Reshaping a nanobody against a bacterial aspartate ammonia-lyase

The nanobody covers a surface of bacterial aspartate ammonia-lyase made of short helices, nearby loops and a little strand, where hydrophobic side chains lie among charged and polar ones. All structures and binding effects here are computed, with none measured.

Target sequence: MKISSNLTGIAGAHYVSAILSQKGFIAMLTSRNTKGIDILVSSENSFKSVGIQIKANRDSRRKGWLLSKKDENIESENLIYCFVNLKANELPDVYIVPSQLVAKTLKEEYQIWLNTPGKKGQARNDNPMRMFFANDEQLNKWEIIENLII

Starting nanobody: QVQLVESGGGSVQAGGSLRLSCVASGDTKYILAFGWFRQAPGKEREGVAALYLYGGKTYYADSVKGRFTVSLDNAKNTVYLQMNSLKPEDTALYYCAASNGYALSKLDPSKAKYWGQGTQVTVSA

Here is the predicted structure of the unmutated complex.
């Protein structure tokens, strides 16, 4: 069964939105024209809001998500990444990571990779691709989002 | 592994001030919150204050609100507890704590993953 990358992203966004709504938050899916934010989250009794960026994949046992150089420069206390691993017959895993930590992680790991020759001694070429690998300590940490709103 | 080292404890007269420091070292990348806890002799350890690294949200026990302030120097990986208007009932061993991927919500010590050794604060009448 082949499923497009667009449908993967849509599934991830709906899953995260459903969980946040079940927890009593106002979770609004944004239009495709909204740069860098897939869900806007707030509550009725707060003037605070949080932007969520969804990155979804399928079948990633490495817990890795494709990002880009632009993600190294996105640091906002009110922006959280939700990395979603969609599984065939199980509920998805969601890793919840502040944007500042994502940016720091990408910068550090890319510089190490760029400055480390390949297995055959070859030099690395600079490119815009980044990979984020989640840590199990980030799994289902919804309180990170909740604490920014409440 | 994360190591937490407290300093700044001591003796002070009621009404005085002290500032506690806690330096975090080691694998601190995944720490999301710091907290201060205290334990008087014969009592259970209780939460005093907490600070979340992202978003800057702080929490205080009712007994210290308005008198204590928690803060963070991110460049030095150091969390502080400024204690003003100290009272004899503030006498305790004060512990720094950190949560790895968890909030220290409701000042619950079971949410802490790392603990310091403690620094003594004694407030005389």
């Amino acid at each position: 069964m082949k499923i497009s990358s667009n449908l993967t992203g849509i599934a991830g966004a709906h899953y995260v939105s459903a969980i946040l709504s079940q927890k009593g938050f106002i979770a609004m899916l944004t239009s495709r024209n909204t740069k860098g934010i897939d869900i806007l989250v707030s509550s009725e009794n707060s003037f605070k809001s949080v932007g969520i960026q969804i990155k979804a994949n399928r079948d990633s046992r490495r817990k890795g998500w494709l990002l880009s150089k632009k993600d190294e420069n996105i640091e906002s206390e009110n922006l959280i990444y939700c990395f979603v691993n969609l599984k065939a017959n199980e509920l998805p895993d969601v890793y919840i990571v502040p944007s500042q930590l994502v940016a720091k992680t990408l910068k550090e790991e890319y510089q190490i990779w760029l400055n480390t020759p390949g297995k055959k001694g070859q030099a690395r070429n600079d490119n815009p691709m980044r990979m984020f690998f989640a840590n199990d300590e980030q799994l289902n940490k919804w309180e990170i989002i909740e604490n920014l709103i409440i | 592994q994360v190591q937490l080292v407290e300093s700044g404890g001591g003796s002070v007269q009621a009404g005085g001030s002290l500032r506690l420091s806690c330096v975090a070292s080691g694998d601190t990348k995944y720490i999301l919150a710091f907290g201060w806890f205290r334990q008087a002799p014969g009592k259970e350890r209780e939460g005093v204050a907490a600070l979340y690294l992202y978003g800057g949200k702080t929490y205080y026990a009712d007994s210290v609100k308005g008198r204590f302030t928690v803060s963070l120097d991110n460049a030095k990986n150091t969390v502080y507890l400024q204690m003003n208007s100290l009272k004899p009932e503030d006498t305790a061993l004060y512990y720094c704590a950190a949560s790895n991927g968890y909030a220290l919500s409701k000042l619950d010590p079971s949410k802490a993953k790392y603990w310091g050794q403690g620094t003594q604060v004694t407030v005389s009448a």

Numbering runs sequentially along each chain, without an antibody scheme. At the start, the binder's K29 and K113 form salt bridges with target E109 and E137. Its Y30 rests on target N135 and Q138, L32 on I144, Y52 on N147, and Y54 on P98 and Q100. Every substitution is in the binder, and each mutant is compared with the template, the best design so far.

Does Y30G/Y59R bring about stronger predicted binding than that of the starting template? No, binding weakens greatly. Glycine removes the CDR1 ring lying against target N135 and Q138, while arginine replaces a CDR2 tyrosine that only grazes target N147. The lost ring seems the likelier cause, but the mutant has no reliable pose to inspect.

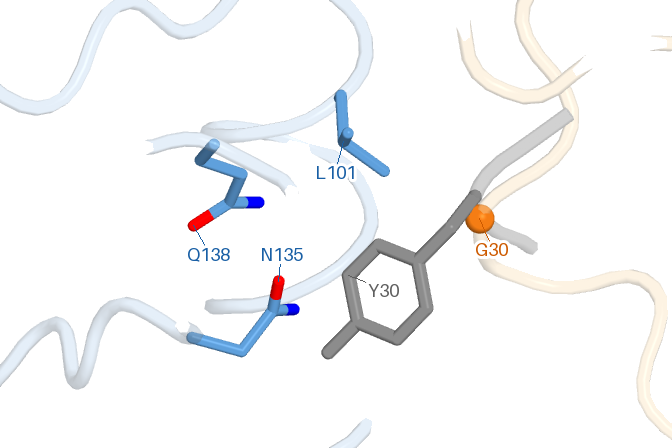
Y30G near target L101, N135 and Q138, with the old side chain gray, the new one orange and target residues blue. Throughout, dashed lines are the polar contacts of just the one model drawn; the discussion ignores those that don't recur across predictions.

Does K29R/G101V make this nanobody a better binder? Yes, the model says it does, and this becomes the template. In CDR3, G101 hardly reaches target K141 and E143, whereas valine packs against both and I144, plausibly burying more hydrophobic surface. In CDR1, R29 only brushes target L101, giving up the lysine's packing and its salt bridge to E109. The pose also shifts, bringing binder L32 onto target P98 and Y30 onto E137, so the gain cannot be assigned to one substitution.

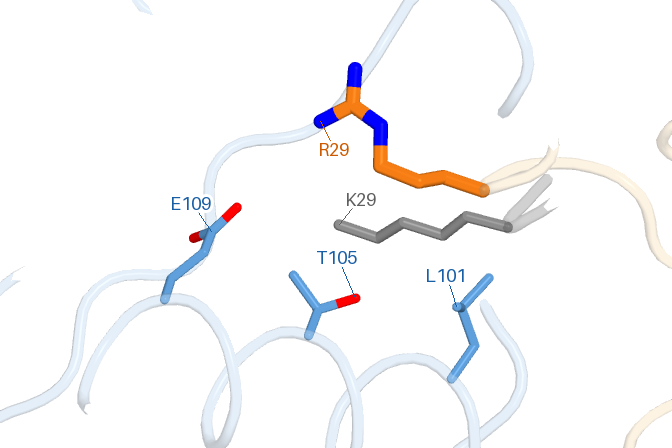
K29R beside target L101, T105 and E109.

Is binding impaired by G55I/Y114G? Yes, severely in the prediction, with no dependable pose. G55 in CDR2 lightly touches target E77 and Q100, and Y114 in CDR3 lightly touches E137. These slight contacts do not explain the loss; isoleucine may fit poorly, or the tyrosine may support its own loop.

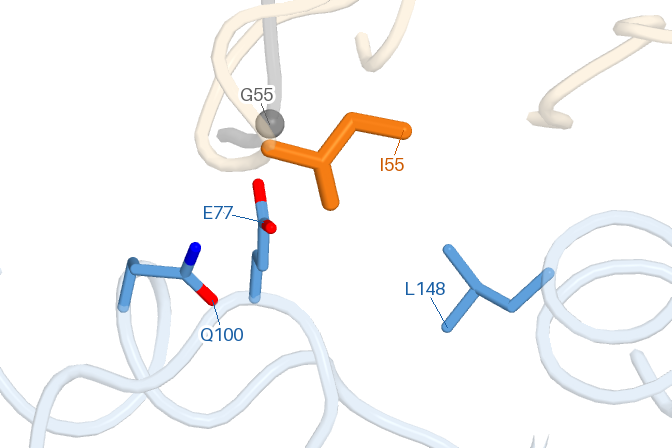
G55I near target E77, Q100 and L148.

Is K57A/N100M favourable or unfavourable for binding? Strongly unfavourable by computation, and no convincing pose emerges. Alanine removes a CDR2 charge close to target K48, which might be expected to ease repulsion. However, N100 in CDR3 hydrogen-bonds to the side chain and backbone of target E137, and methionine lacks the amide for that role, a possible reason for the loss.

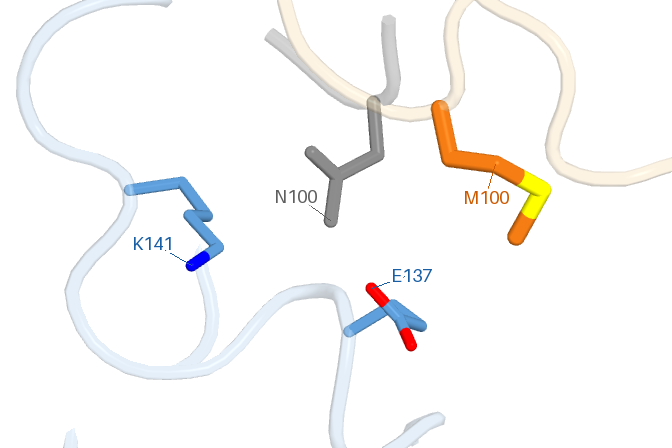
N100M beside target E137 and K141.

Does G55R/Y102H strengthen binding relative to the template? No, predicted binding falls sharply and the pose becomes uncertain. Y102 in CDR3 lies on target P98, I144 and L148, and its backbone hydrogen-bonds to N147. The smaller, more polar histidine probably suits this hydrophobic patch less well, though a long arginine at 55 could also interfere.

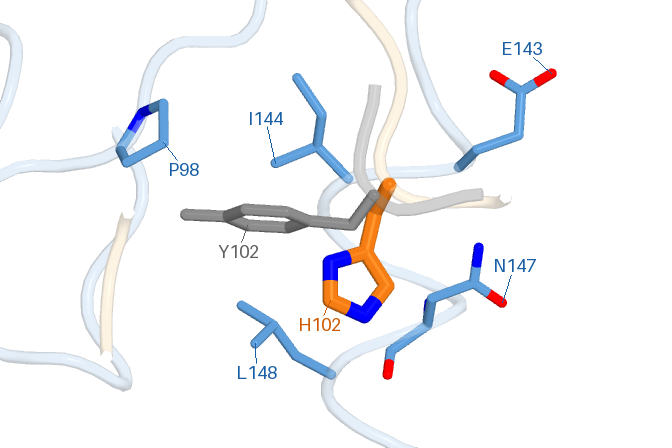
Y102H laid onto the template's pose, with target P98, E143, I144, N147 and L148.

Does Y30F/K106Y yield a better binder? No, a much worse one is predicted, without a trustworthy pose. Phenylalanine keeps the ring that meets target N135, E137 and Q138 but drops a hydroxyl suited to those polar neighbours. K106 in CDR3 only skims target N147, yet a bulky tyrosine there might disturb the loop. Either could be responsible.

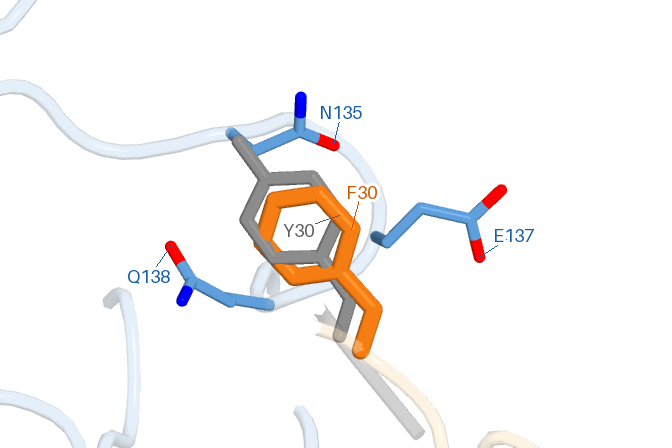
Y30F among target N135, E137 and Q138.

Does G55V/K57R impair binding? Not at all; modelled binding is enhanced, and both substitutions enter the template. Valine turns the glycine's marginal contacts into packing on target L148. R57 remains near target K48, as the lysine was, but also lies against L148 and hydrogen-bonds to its backbone. These additions appear to outweigh a lost bond from binder N100 to the E137 backbone. Position 55 can evidently take a side chain, so the earlier losses with isoleucine and arginine may reflect their size or their partner substitutions.

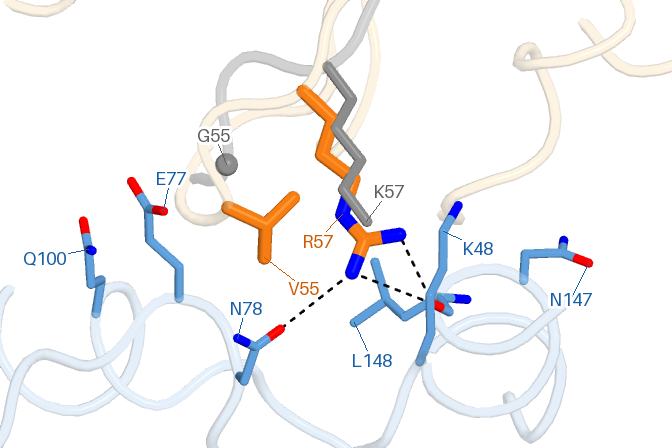
G55V and K57R with target K48, E77, N78, Q100, N147 and L148.

Is S99D/S105K favourable or unfavourable? Highly favourable for predicted binding, and the pair is carried forward. Neither CDR3 serine has a stable target contact, nor does D99. K105, however, reaches the backbone of target I150 with a hydrogen bond, despite the like charge of K48 nearby. Binder Y52 gains packing on L148 and the V101 backbone bonds to N147, while Y54 loses a backbone bond to Q100. A closer grip on the target's C-terminal end may explain the gain, though D99 could help indirectly.

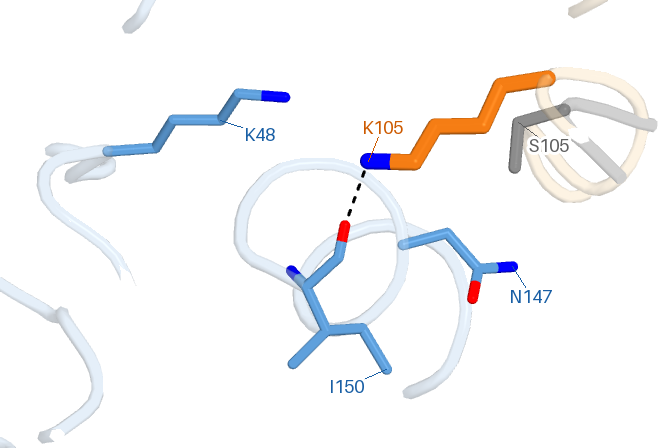
S105K near target K48, N147 and I150.

Does L32V/R57V bring stronger binding than the template's? No, computed binding is far weaker, with no credible pose. L32 in CDR1 spans target P98 and I144, which the shorter valine may fail to reach. Valine at 57 cannot make the arginine's hydrogen bonds to the L148 backbone and, in this template, to target N78.

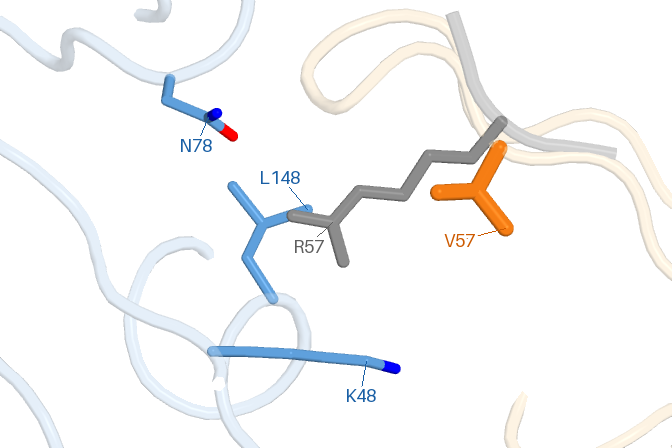
R57V laid onto the template's pose, with target K48, N78 and L148.

Does R29F/Y54F make the nanobody a better binder? No, a worse one in the model. By now R29 forms a salt bridge with target E109, which phenylalanine trades for packing on L101, T105 and N135. F54 in CDR2 keeps the tyrosine's contacts with target Q100 and L101. The lost charge pair is the more visible explanation, although the missing hydroxyl may count too.

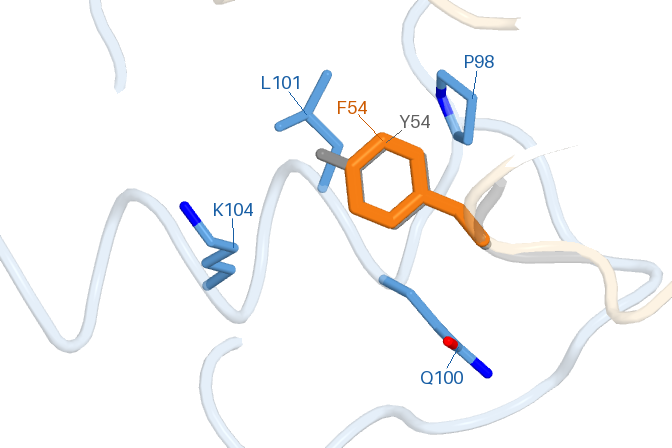
Y54F with target P98, Q100, L101 and K104.

Is binding impaired by Y30R/L32T? Yes, heavily, according to the prediction. R30 gains a salt bridge to target E137 but loses the tyrosine's hydrogen bond to N135 and its broad packing. The small, polar T32 lets go of target P98 and I144. CDR3 loosens too, with V101 leaving target K141 and Y102 losing its bond to N147. One new charge pair apparently cannot repay all this.

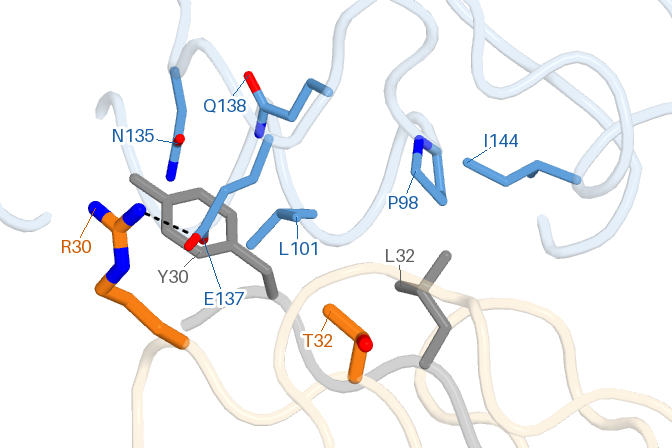
Y30R and L32T with target P98, L101, N135, E137, Q138 and I144.

Is R57K/V101D favourable or unfavourable for binding? Unfavourable, as modelled. Restoring lysine loses the arginine's hold on target N78 and L148. D101 hydrogen-bonds to target N147 but gives up packing on K141 and I144 and sets a negative charge beside E143, which probably repels it. Binder Y52 also leaves L148, and the K113 salt bridge to E137 disappears.

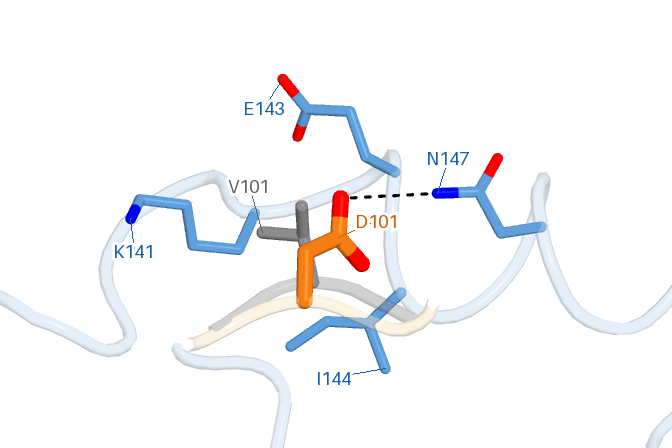
V101D beside target K141, E143, I144 and N147.

Does V101S/Y102F produce stronger binding than the template? No, it is predicted to weaken. Serine keeps contact with target E143 and the backbone bond to N147 but no longer covers K141 or I144, and binder Y52 slips off L148. F102 retains all the tyrosine's contacts, which points tentatively to the missing valine bulk as the main cost.

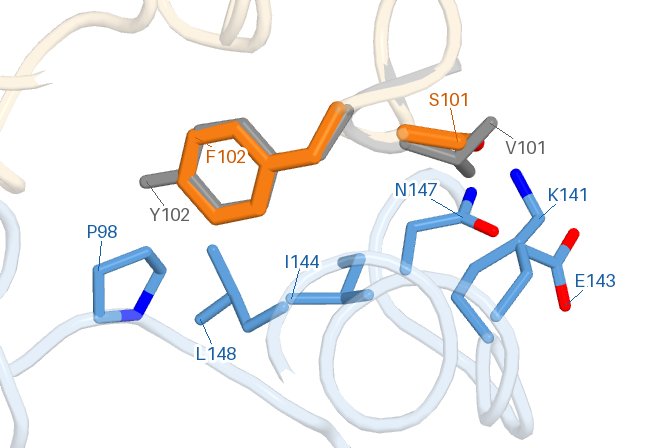
V101S and Y102F with target P98, K141, E143, I144, N147 and L148.

Does Y30D/Y52F make a better binder? No, a far worse one is expected. D30 holds none of the tyrosine's contacts with target N135, E137 and Q138, perhaps because it is short and shares the charge of E137. F52 loses its footing on target L148. The pose moves, breaking the links from binder R29 to E109 and from R57 to N78.

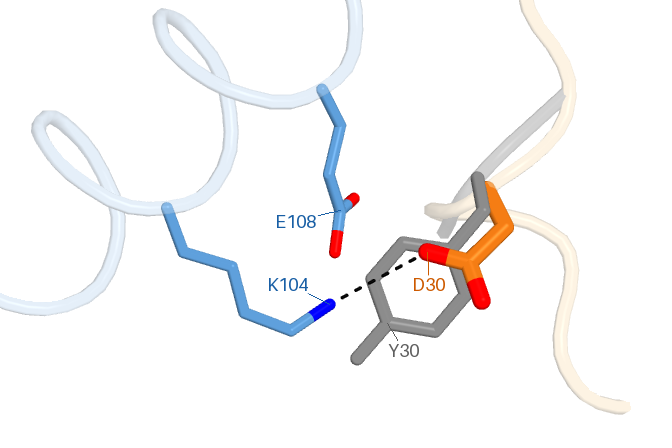
Y30D with the old binder laid onto the new pose, showing target K104 and E108.

Does N100Q/Y102F impair binding? Yes, the computed loss is large. Glutamine keeps the amide but, one carbon longer, no longer hydrogen-bonds to target E137. F102 now leaves target P98, I144 and L148 and merely grazes E143, while binder R57 releases L148. Since F102 stayed in place alongside V101S, the change at 100 may be what unsettles the loop.

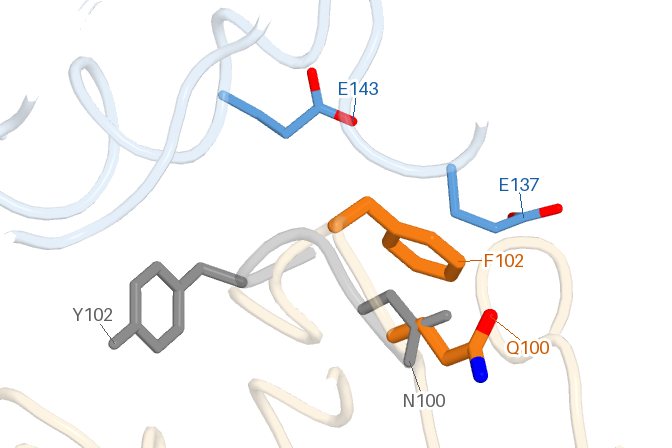
N100Q and Y102F with the old binder laid onto the new pose, showing target E137 and E143.

The best design overall carries K29R/G55V/K57R/S99D/G101V/S105K. Its predicted binding is far better than at the start, and its interface is modelled with confidence.

Final nanobody: QVQLVESGGGSVQAGGSLRLSCVASGDTRYILAFGWFRQAPGKEREGVAALYLYVGRTYYADSVKGRFTVSLDNAKNTVYLQMNSLKPEDTALYYCAADNVYALKKLDPSKAKYWGQGTQVTVSA

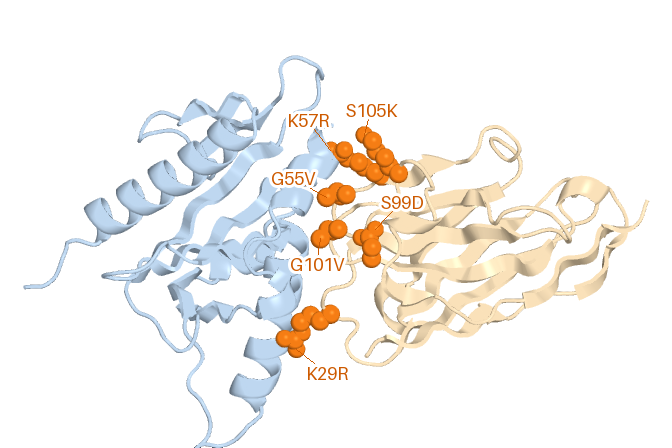
The final complex, with the target pale blue, the binder pale orange and side chains that differ from the start as orange spheres.

What does this target want from a binder? Because substitutions came in pairs, each single preference is an inference. The predictions favour hydrophobic cover for target P98, I144 and L148: leucine at binder position 32, valines at 55 and 101, and tyrosines at 52 and 102, with another aromatic ring at 54 on target Q100 and L101.

Around that core, they favour tyrosine at 30 against target N135, E137 and Q138, asparagine at 100 bonding to E137, and positive charges at 29 and 113 for E109 and E137. Arginine at 57 and lysine at 105 reach the target's C-terminal backbone, apparently worth their closeness to K48, and D99 accompanies them without a steady contact. The predictions argue against replacing the binder's Y30, N100 or R57, shortening L32, putting a small polar or acidic residue at 101, and giving up fitted packing for a lone salt bridge.